Substitutions in a minibinder for ribosomal protein mL53

The target is large ribosomal subunit protein mL53 from Galdieria: MKLLPLSKLQKTLAQYRKPEILFRPVSKATVSFDPFDNNSASAREFLFHLRSRKVEKFLPNLVTEIEIFEKKESPRVKLEYVDGTQQHLVTSSMTLSDILSAIEQESRWKGEGMKTPSQLIMERKKKLSSRS

The starting design is a 72-residue helical minibinder: MDEELRELARRFKDDNLARFLIAVAYFRETGVLEELYKTHPKLLEKGFRRAAEELGMSYEEFKRAVRRILRR

The two are predicted to dock like this:
């Protein structure tokens, strides 16, 4: 099983430190893999990113699923967007950064005009503060 | 992460055992471990036996290390 060092994983996640923005236009995400396969390393790390506490907190309506298979099939990430379109990624040759970049390209266009979770939180705090 | 996991990571920073045990903890955090137990328990055992073999450990030693990390 191929593993990223903790410091490298933390560095990669810092680059994409706002997963709540990245997944904002996504309604459902499915990660399909054999978790022990060496070709699934990036899919495993993507799943950790997808099921992070930030995503759970800020995107409670996002549905995430795991599909485990035993066969030597290629790991896959499937994204279903709120506009009804789908994105399919075969991740065996993709790094975590490649996966996140591919999603960002689609998410940027579909998320145009949507408020970010951070913006919604800041607006909530402004409304609660006597200084608005 | 609990104190035991952090201490293990510090002691075995470049050690394959520590890296693998951290990955098992992440399987718990993401729900992969539970899904494996429910739907593919033989795959889980096979994966752990292979990991123990790669690390030069007996399967029983490896399982004890995993239990220690997953106590929380």
């Amino acid at each position: 099983m191929k593993l990223l060092p903790l410091s490298k994983l933390q560095k990669t996640l810092a680059q994409y430190r706002k997963p709540e923005i990245l997944f904002r236009p996504v309604s459902k995400a499915t990660v399909s893999f054999d978790p022990f396969d060496n070709n699934s390393a990036s899919a495993r790390e993507f799943l950790f990113h997808l099921r992070s506490r930030k995503v759970e907190k800020f995107l409670p309506n996002l549905v995430t699923e795991i599909e485990i298979f035993e066969k030597k099939e290629s790991p896959r990430v499937k994204l279903e967007y709120v506009d009804g379109t789908q994105q399919h990624l075969v991740t065996s040759s993709m790094t975590l950064s490649d996966i996140l970049s591919a999603i960002e390209q689609e998410s940027r266009w579909k998320g145009e005009g949507m408020k970010t979770p951070s913006q919604l939180i800041m607006e909530r705090k402004k409304k609660l503060s006597s200084r608005s | 992460m609990d104190e035991e996991l952090r201490e293990l990571a510090r002691r075995f920073k470049d050690d394959n055992l520590a890296r693998f045990l951290i990955a098992v903890a992440y399987f718990r955090e993401t729900g992969v471990l539970e899904e494996l137990y429910k739907t593919h328990p033989k795959l889980l055992e096979k994966g752990f036996r292979r990991a123990a073999e790669e690390l030069g450990m007996s399967y029983e030693e490896f399982k004890r290390a995993v239990r220690r990390i997953l106590r929380r």

The site on the target is largely nonpolar, combining helical L47 and F48, strand residues F33 and I68, and a loop bearing P35 and F36. Charged R44, R51 and E70 also meet the binder. All structures here are predictions, and every outcome is computed from them, not measured. Each round makes substitutions in the template, the best design so far.

1. Q: Binder F27, in helix 1, rests against target P35, F36 and R44, while E54, in helix 3, grazes target M1. What do F27I and E54N do? A: The calculation disfavors the pair, and the template stays. The variant cannot be placed reliably. Branched isoleucine may fit this spot less well than a flat ring, though E54N could contribute.

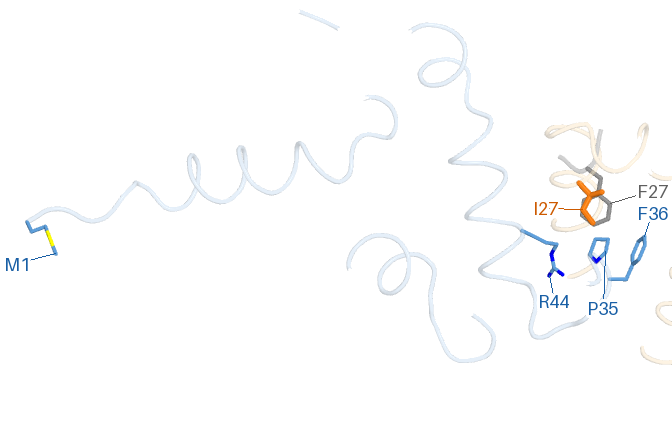
F27I near target P35, F36 and R44, with the old side chain gray, the new one orange and target residues blue. Throughout, dashed lines are the polar contacts of just the one model drawn; the discussion ignores those that don't recur across predictions.

2. Q: What if F27Y is combined with L36I, replacing a helix 2 leucine that touches target P35, F36 and I68? A: The modelled interaction gets weaker, so neither is kept. The binding position becomes uncertain. An added hydroxyl or a relocated branch could each crowd the packing around target P35.

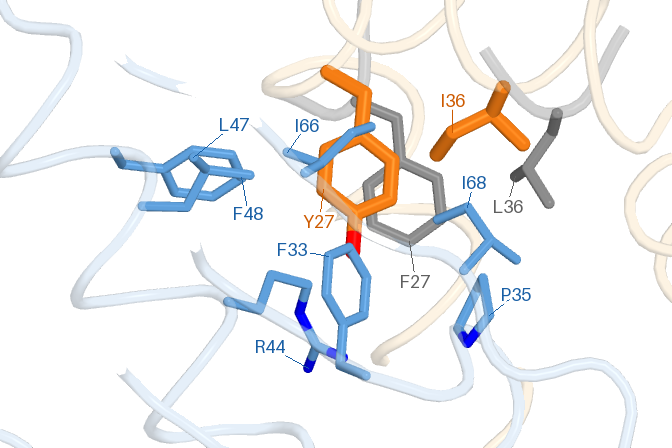
F27Y and L36I with target F33, P35, R44 and I68.

3. Q: Binder V32 contacts target F33 and P35, L44 contacts target F36, G47 brushes that same ring, and I22 has no steady partner. How do I22L, V32I, L44I and G47R fare? A: They are predicted to be strongly deleterious and are dropped. No dependable pose emerges. The larger side chains at 32 and 47 may be hard to accommodate, but no single cause stands out.

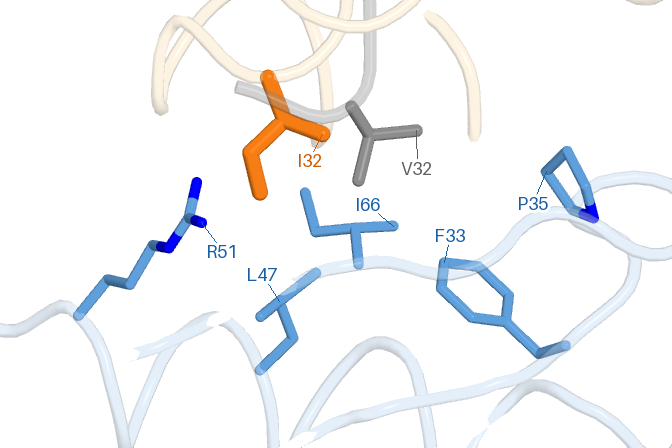
V32I beside target F33, P35 and I66.

4. Q: Binder A23 only skims target M1 and L3, and V24, T39 and R67 make no regular contact. What follows from A23W, V24M, T39N and R67E? A: The calculation favors the set, which becomes the template. W23 spreads across target L3, L9, R44 and E45. M24 just reaches target F36, N39 grazes target E70, and E67 stays clear. The tryptophan's broad surface plausibly helps in this pose, although its share is not isolated.

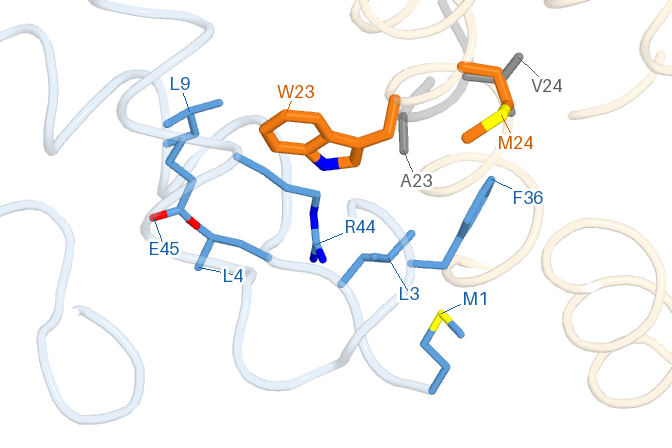
A23W and V24M with target L3, L9, F36, R44 and E45.

5. Q: Binder N16, in helix 1, has no steady contact. What does N16F alone do? A: It is predicted to stabilize the complex and is carried forward. F16 lies against target M1 and L3, and binder M24 and F27 now both engage target F36. The ring probably covers greasy side chains that a small, polar asparagine leaves exposed.

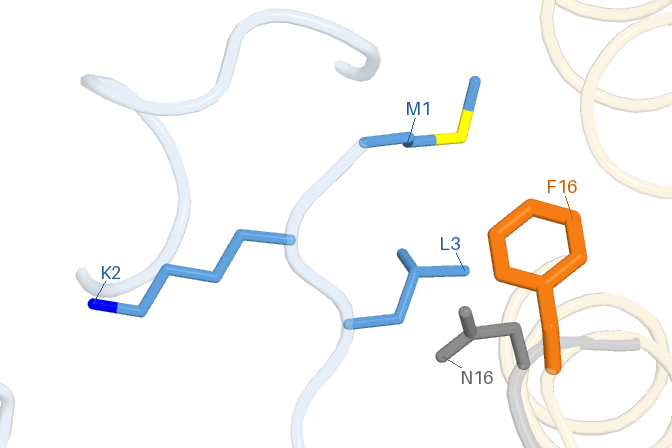
N16F beside target M1, K2 and L3.

6. Q: Binder F16 touches target M1 and L3, and M24 touches target F36. R19 lies on target L3 and P5, hydrogen-bonding to the L3 backbone, while F12 has no partner. What about F12Y, F16Y, R19W and M24I? A: The modelled interaction weakens, and the template stands. Y16 trades its packing for a hydrogen bond to the target M1 backbone, W19 meets target P5 and L6, and neither Y12 nor I24 engages. Losing nonpolar contact at 16 and 24 may outweigh the additions.

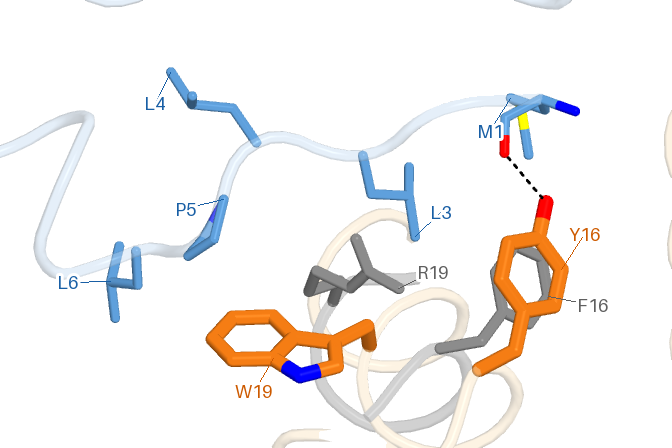
R19W and F16Y with target M1, L3, P5 and L6.

7. Q: Binder R19 holds target L3 and P5, W23 spans target L3, L9, R44 and E45, and F27 meets target P35, F36 and R44. What comes of R19I, W23A and F27H? A: The trio is predicted to be beneficial and forms the new template. The binder shifts: I19 loses contact, A23 touches only target R44, and F16 leaves target M1 and L3. H27 sits against target F33, P35 and R44 and hydrogen-bonds to the P35 backbone. Binder F20 gains target F36, and Y26 gains target R44 and E45. Histidine offers a compact ring with a hydrogen-bond donor, and removing tryptophan may allow the new seating.

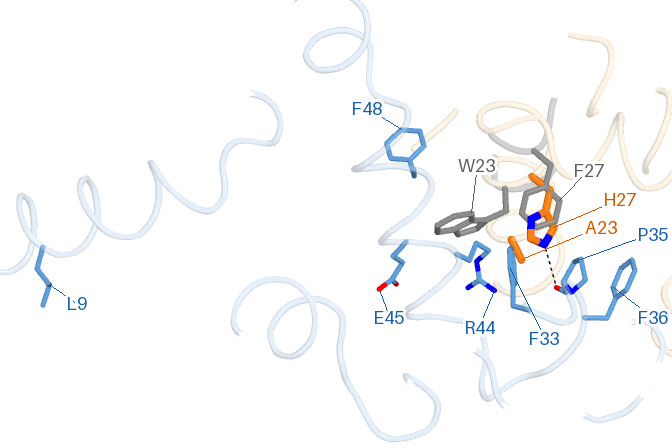
W23A and F27H with target F33, P35, F36, R44 and E45.

8. Q: Binder H27 bonds to the target P35 backbone, and E29 touches target F48. T30 contacts target L47 and F48, with a backbone hydrogen bond to R51, and L36 covers target P35, F36 and I68. How do H27F, E29R, T30N and L36D perform? A: They are predicted to destabilize the complex greatly and are discarded. No convincing pose remains. Phenylalanine cannot make histidine's hydrogen bond, and aspartate would bring charge into a nonpolar patch, both plausible costs.

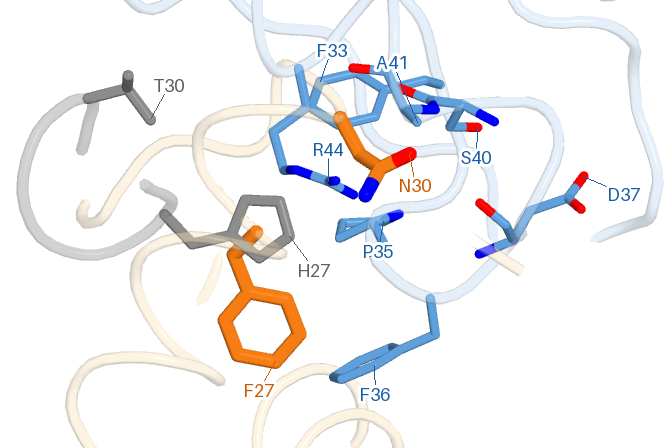
T30N and H27F, overlaid on the template's pose, near target F33, P35, F36 and R44.

9. Q: Binder I22 in helix 1 lacks a steady contact, and G47 in helix 3 scarcely reaches target F36. What do I22E and G47A bring? A: The modelled interaction gets stronger, and both join the template. E22 rests on target P5 and forms a salt bridge with target R44, despite the like charge of target E45 nearby. A47 meets target F36, and binder A25 gains target L3 and L4. Charge pairing and an added methyl, which also suits a helix, may both help.

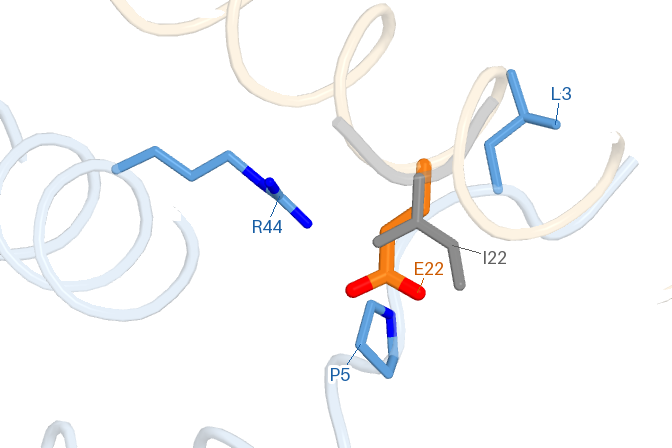
I22E near target L3, P5 and R44, with the earlier binder overlaid on the variant's pose.

10. Q: Binder E35, in helix 2, leans on target I68, while F12 and K46 have no regular contact. What is the effect of F12Y, E35I and K46E? A: The calculation strongly disfavors them, leaving the template unchanged. I35 touches target I66 instead, and Y12 and E46 remain unengaged. Binder E22 loses its salt bridge to target R44, which may matter, but the local contacts do not explain why it breaks.

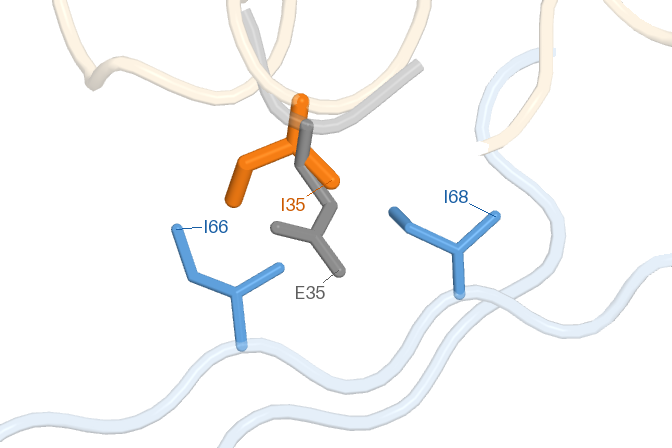
E35I with target I66 and I68.

11. Q: What if E35I, again replacing the glutamate on target I68, comes with D2S, at a binder loop position without contacts? A: The pair is predicted to be neutral and is not adopted. I35 again meets target I66, S2 touches nothing, and binder L36 loses target I68. Isoleucine seems tolerated here, which points toward F12Y or K46E in round 10.

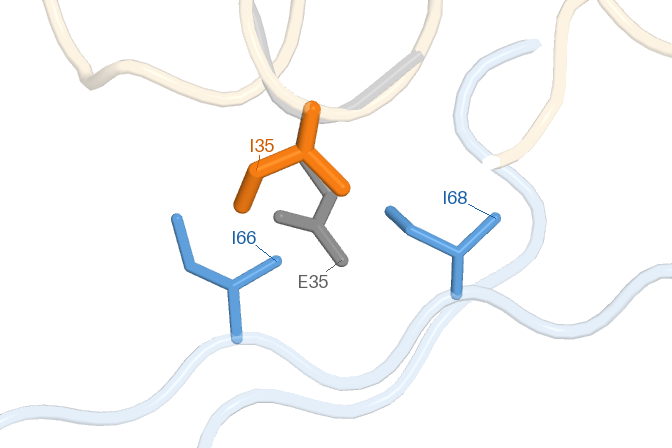
E35I next to target I66 and I68.

12. Q: Binder E22 pairs with target R44. Loop residue H40 contacts target I68 and hydrogen-bonds to target E70, and A65 has no partner. How do E22V, H40N and A65K turn out? A: The modelled interaction becomes much weaker, so the template stays. The pose is no longer well defined. Valine cannot form the salt bridge, and asparagine may not reproduce the histidine's contacts.

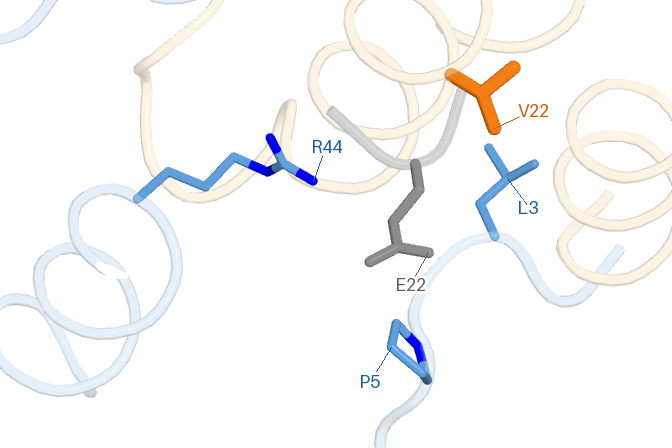
E22V, overlaid on the template's pose, near target L3, P5 and R44.

13. Q: Binder L21 brushes target L3, E22 meets target P5 and R44, A25 touches target L3 and L4, and E35 touches target I68. What do L21F, E22Q, A25I and E35D change? A: They are predicted to be highly deleterious, and none is retained. D35 keeps target I68, but F21, Q22 and I25 all disengage, and binder Y26 loses target L4 and P5. Lost charge at 22 or added bulk at 21 and 25 may loosen the hold on the target's N-terminal segment.

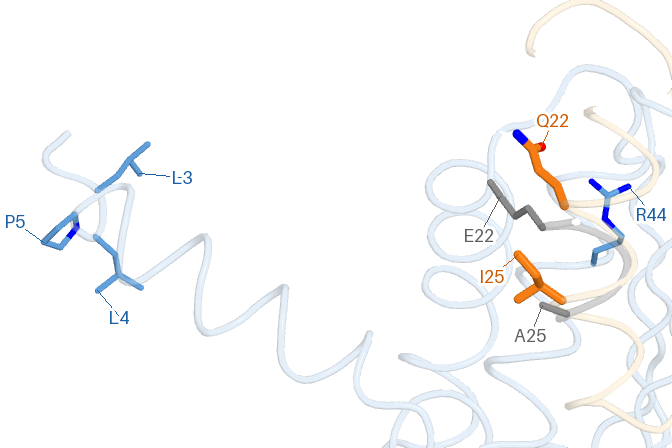
E22Q and A25I with target L3, L4, P5 and R44.

14. Q: Neither binder Y37 in helix 2 nor A65 in helix 4 steadily touches the target. What happens with Y37R and A65K? A: The predicted effect is neutral, and the template is kept. Neither new side chain finds a partner. This suggests that E22V or H40N, more than A65K, accounts for round 12.

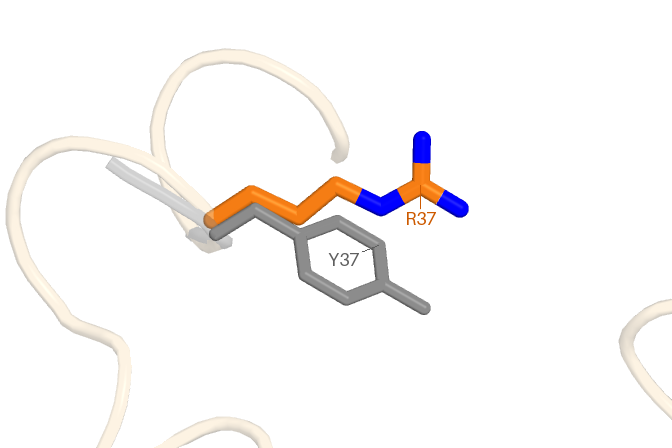
Y37R, with no target residue close enough to draw.

15. Q: Binder Y26 spans target L4, P5, R44, E45 and F48. E29 also touches target F48, and L36 covers target P35, F36 and I68. What results from Y26L, E29Y and L36A? A: The calculation heavily disfavors the set, and it is dropped. The binder moves, with L26 on target L9, R44 and F48, Y29 on target F48, and A36 hardly reaching target I68. Binder E22 loses its salt bridge. Shrinking two broadly contacting side chains probably leaves the interface underfilled.

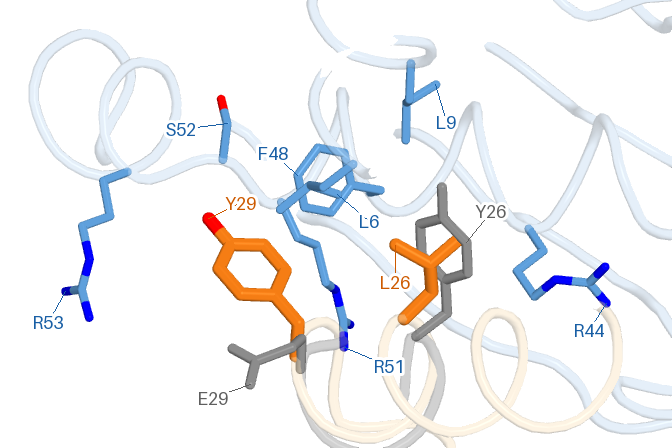
Y26L and E29Y with target L9, R44, F48 and R51.

16. Q: Binder L17, in helix 1, has no lasting target contact. What does L17I do? A: It is predicted to be neutral and is not taken up. I17 also stays off the target, so this similar side chain presumably changes little.

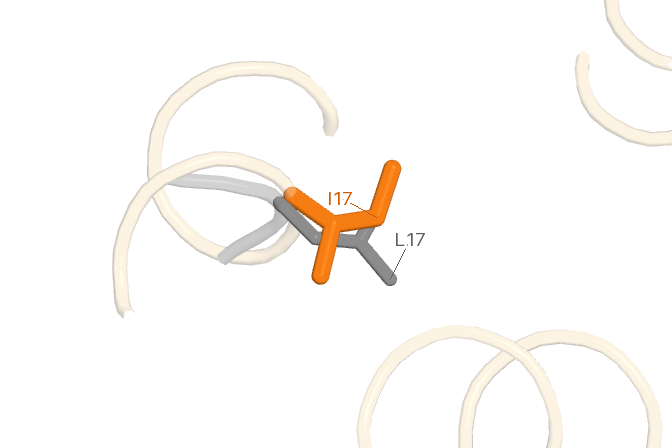
L17I, with no target residue near enough to show.

The best design is the round 9 template, strongly favored over the start by the calculation and with a confidently predicted interface. It carries N16F, R19I, I22E, V24M, F27H, T39N, G47A and R67E: MDEELRELARRFKDDFLAIFLEAMAYHRETGVLEELYKNHPKLLEKAFRRAAEELGMSYEEFKRAVERILRR

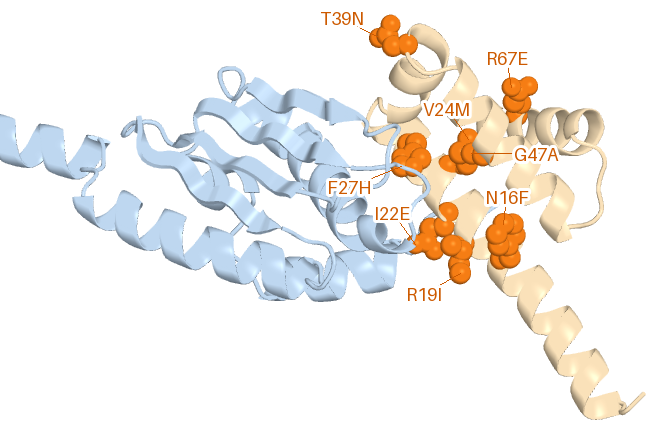
The final complex, with the target pale blue, the binder pale orange and side chains that differ from the start as orange spheres.

The predictions favor nonpolar cover for the target's P35 and F36 loop and the neighboring strands, supplied by binder F20, M24, V32, L36, L43 and A47. Along binder helix 1, they favor an acid at 22 for target R44, small residues at 23 and 25, and a broad aromatic at 26 reaching from target L4 to F48. Histidine at 27 bonds to the target P35 backbone, while binder T30 engages target L47, F48 and R51, and binder H40 bonds to target E70.

They argue against removing the charge at binder position 22, shrinking Y26, replacing L36, or giving up the hydrogen bonds of H27 and H40. Because those substitutions all come in groups, their individual costs remain inferences. The changes tried at binder positions 2, 17, 35, 37 and 65 can be tolerated but bring no predicted gain.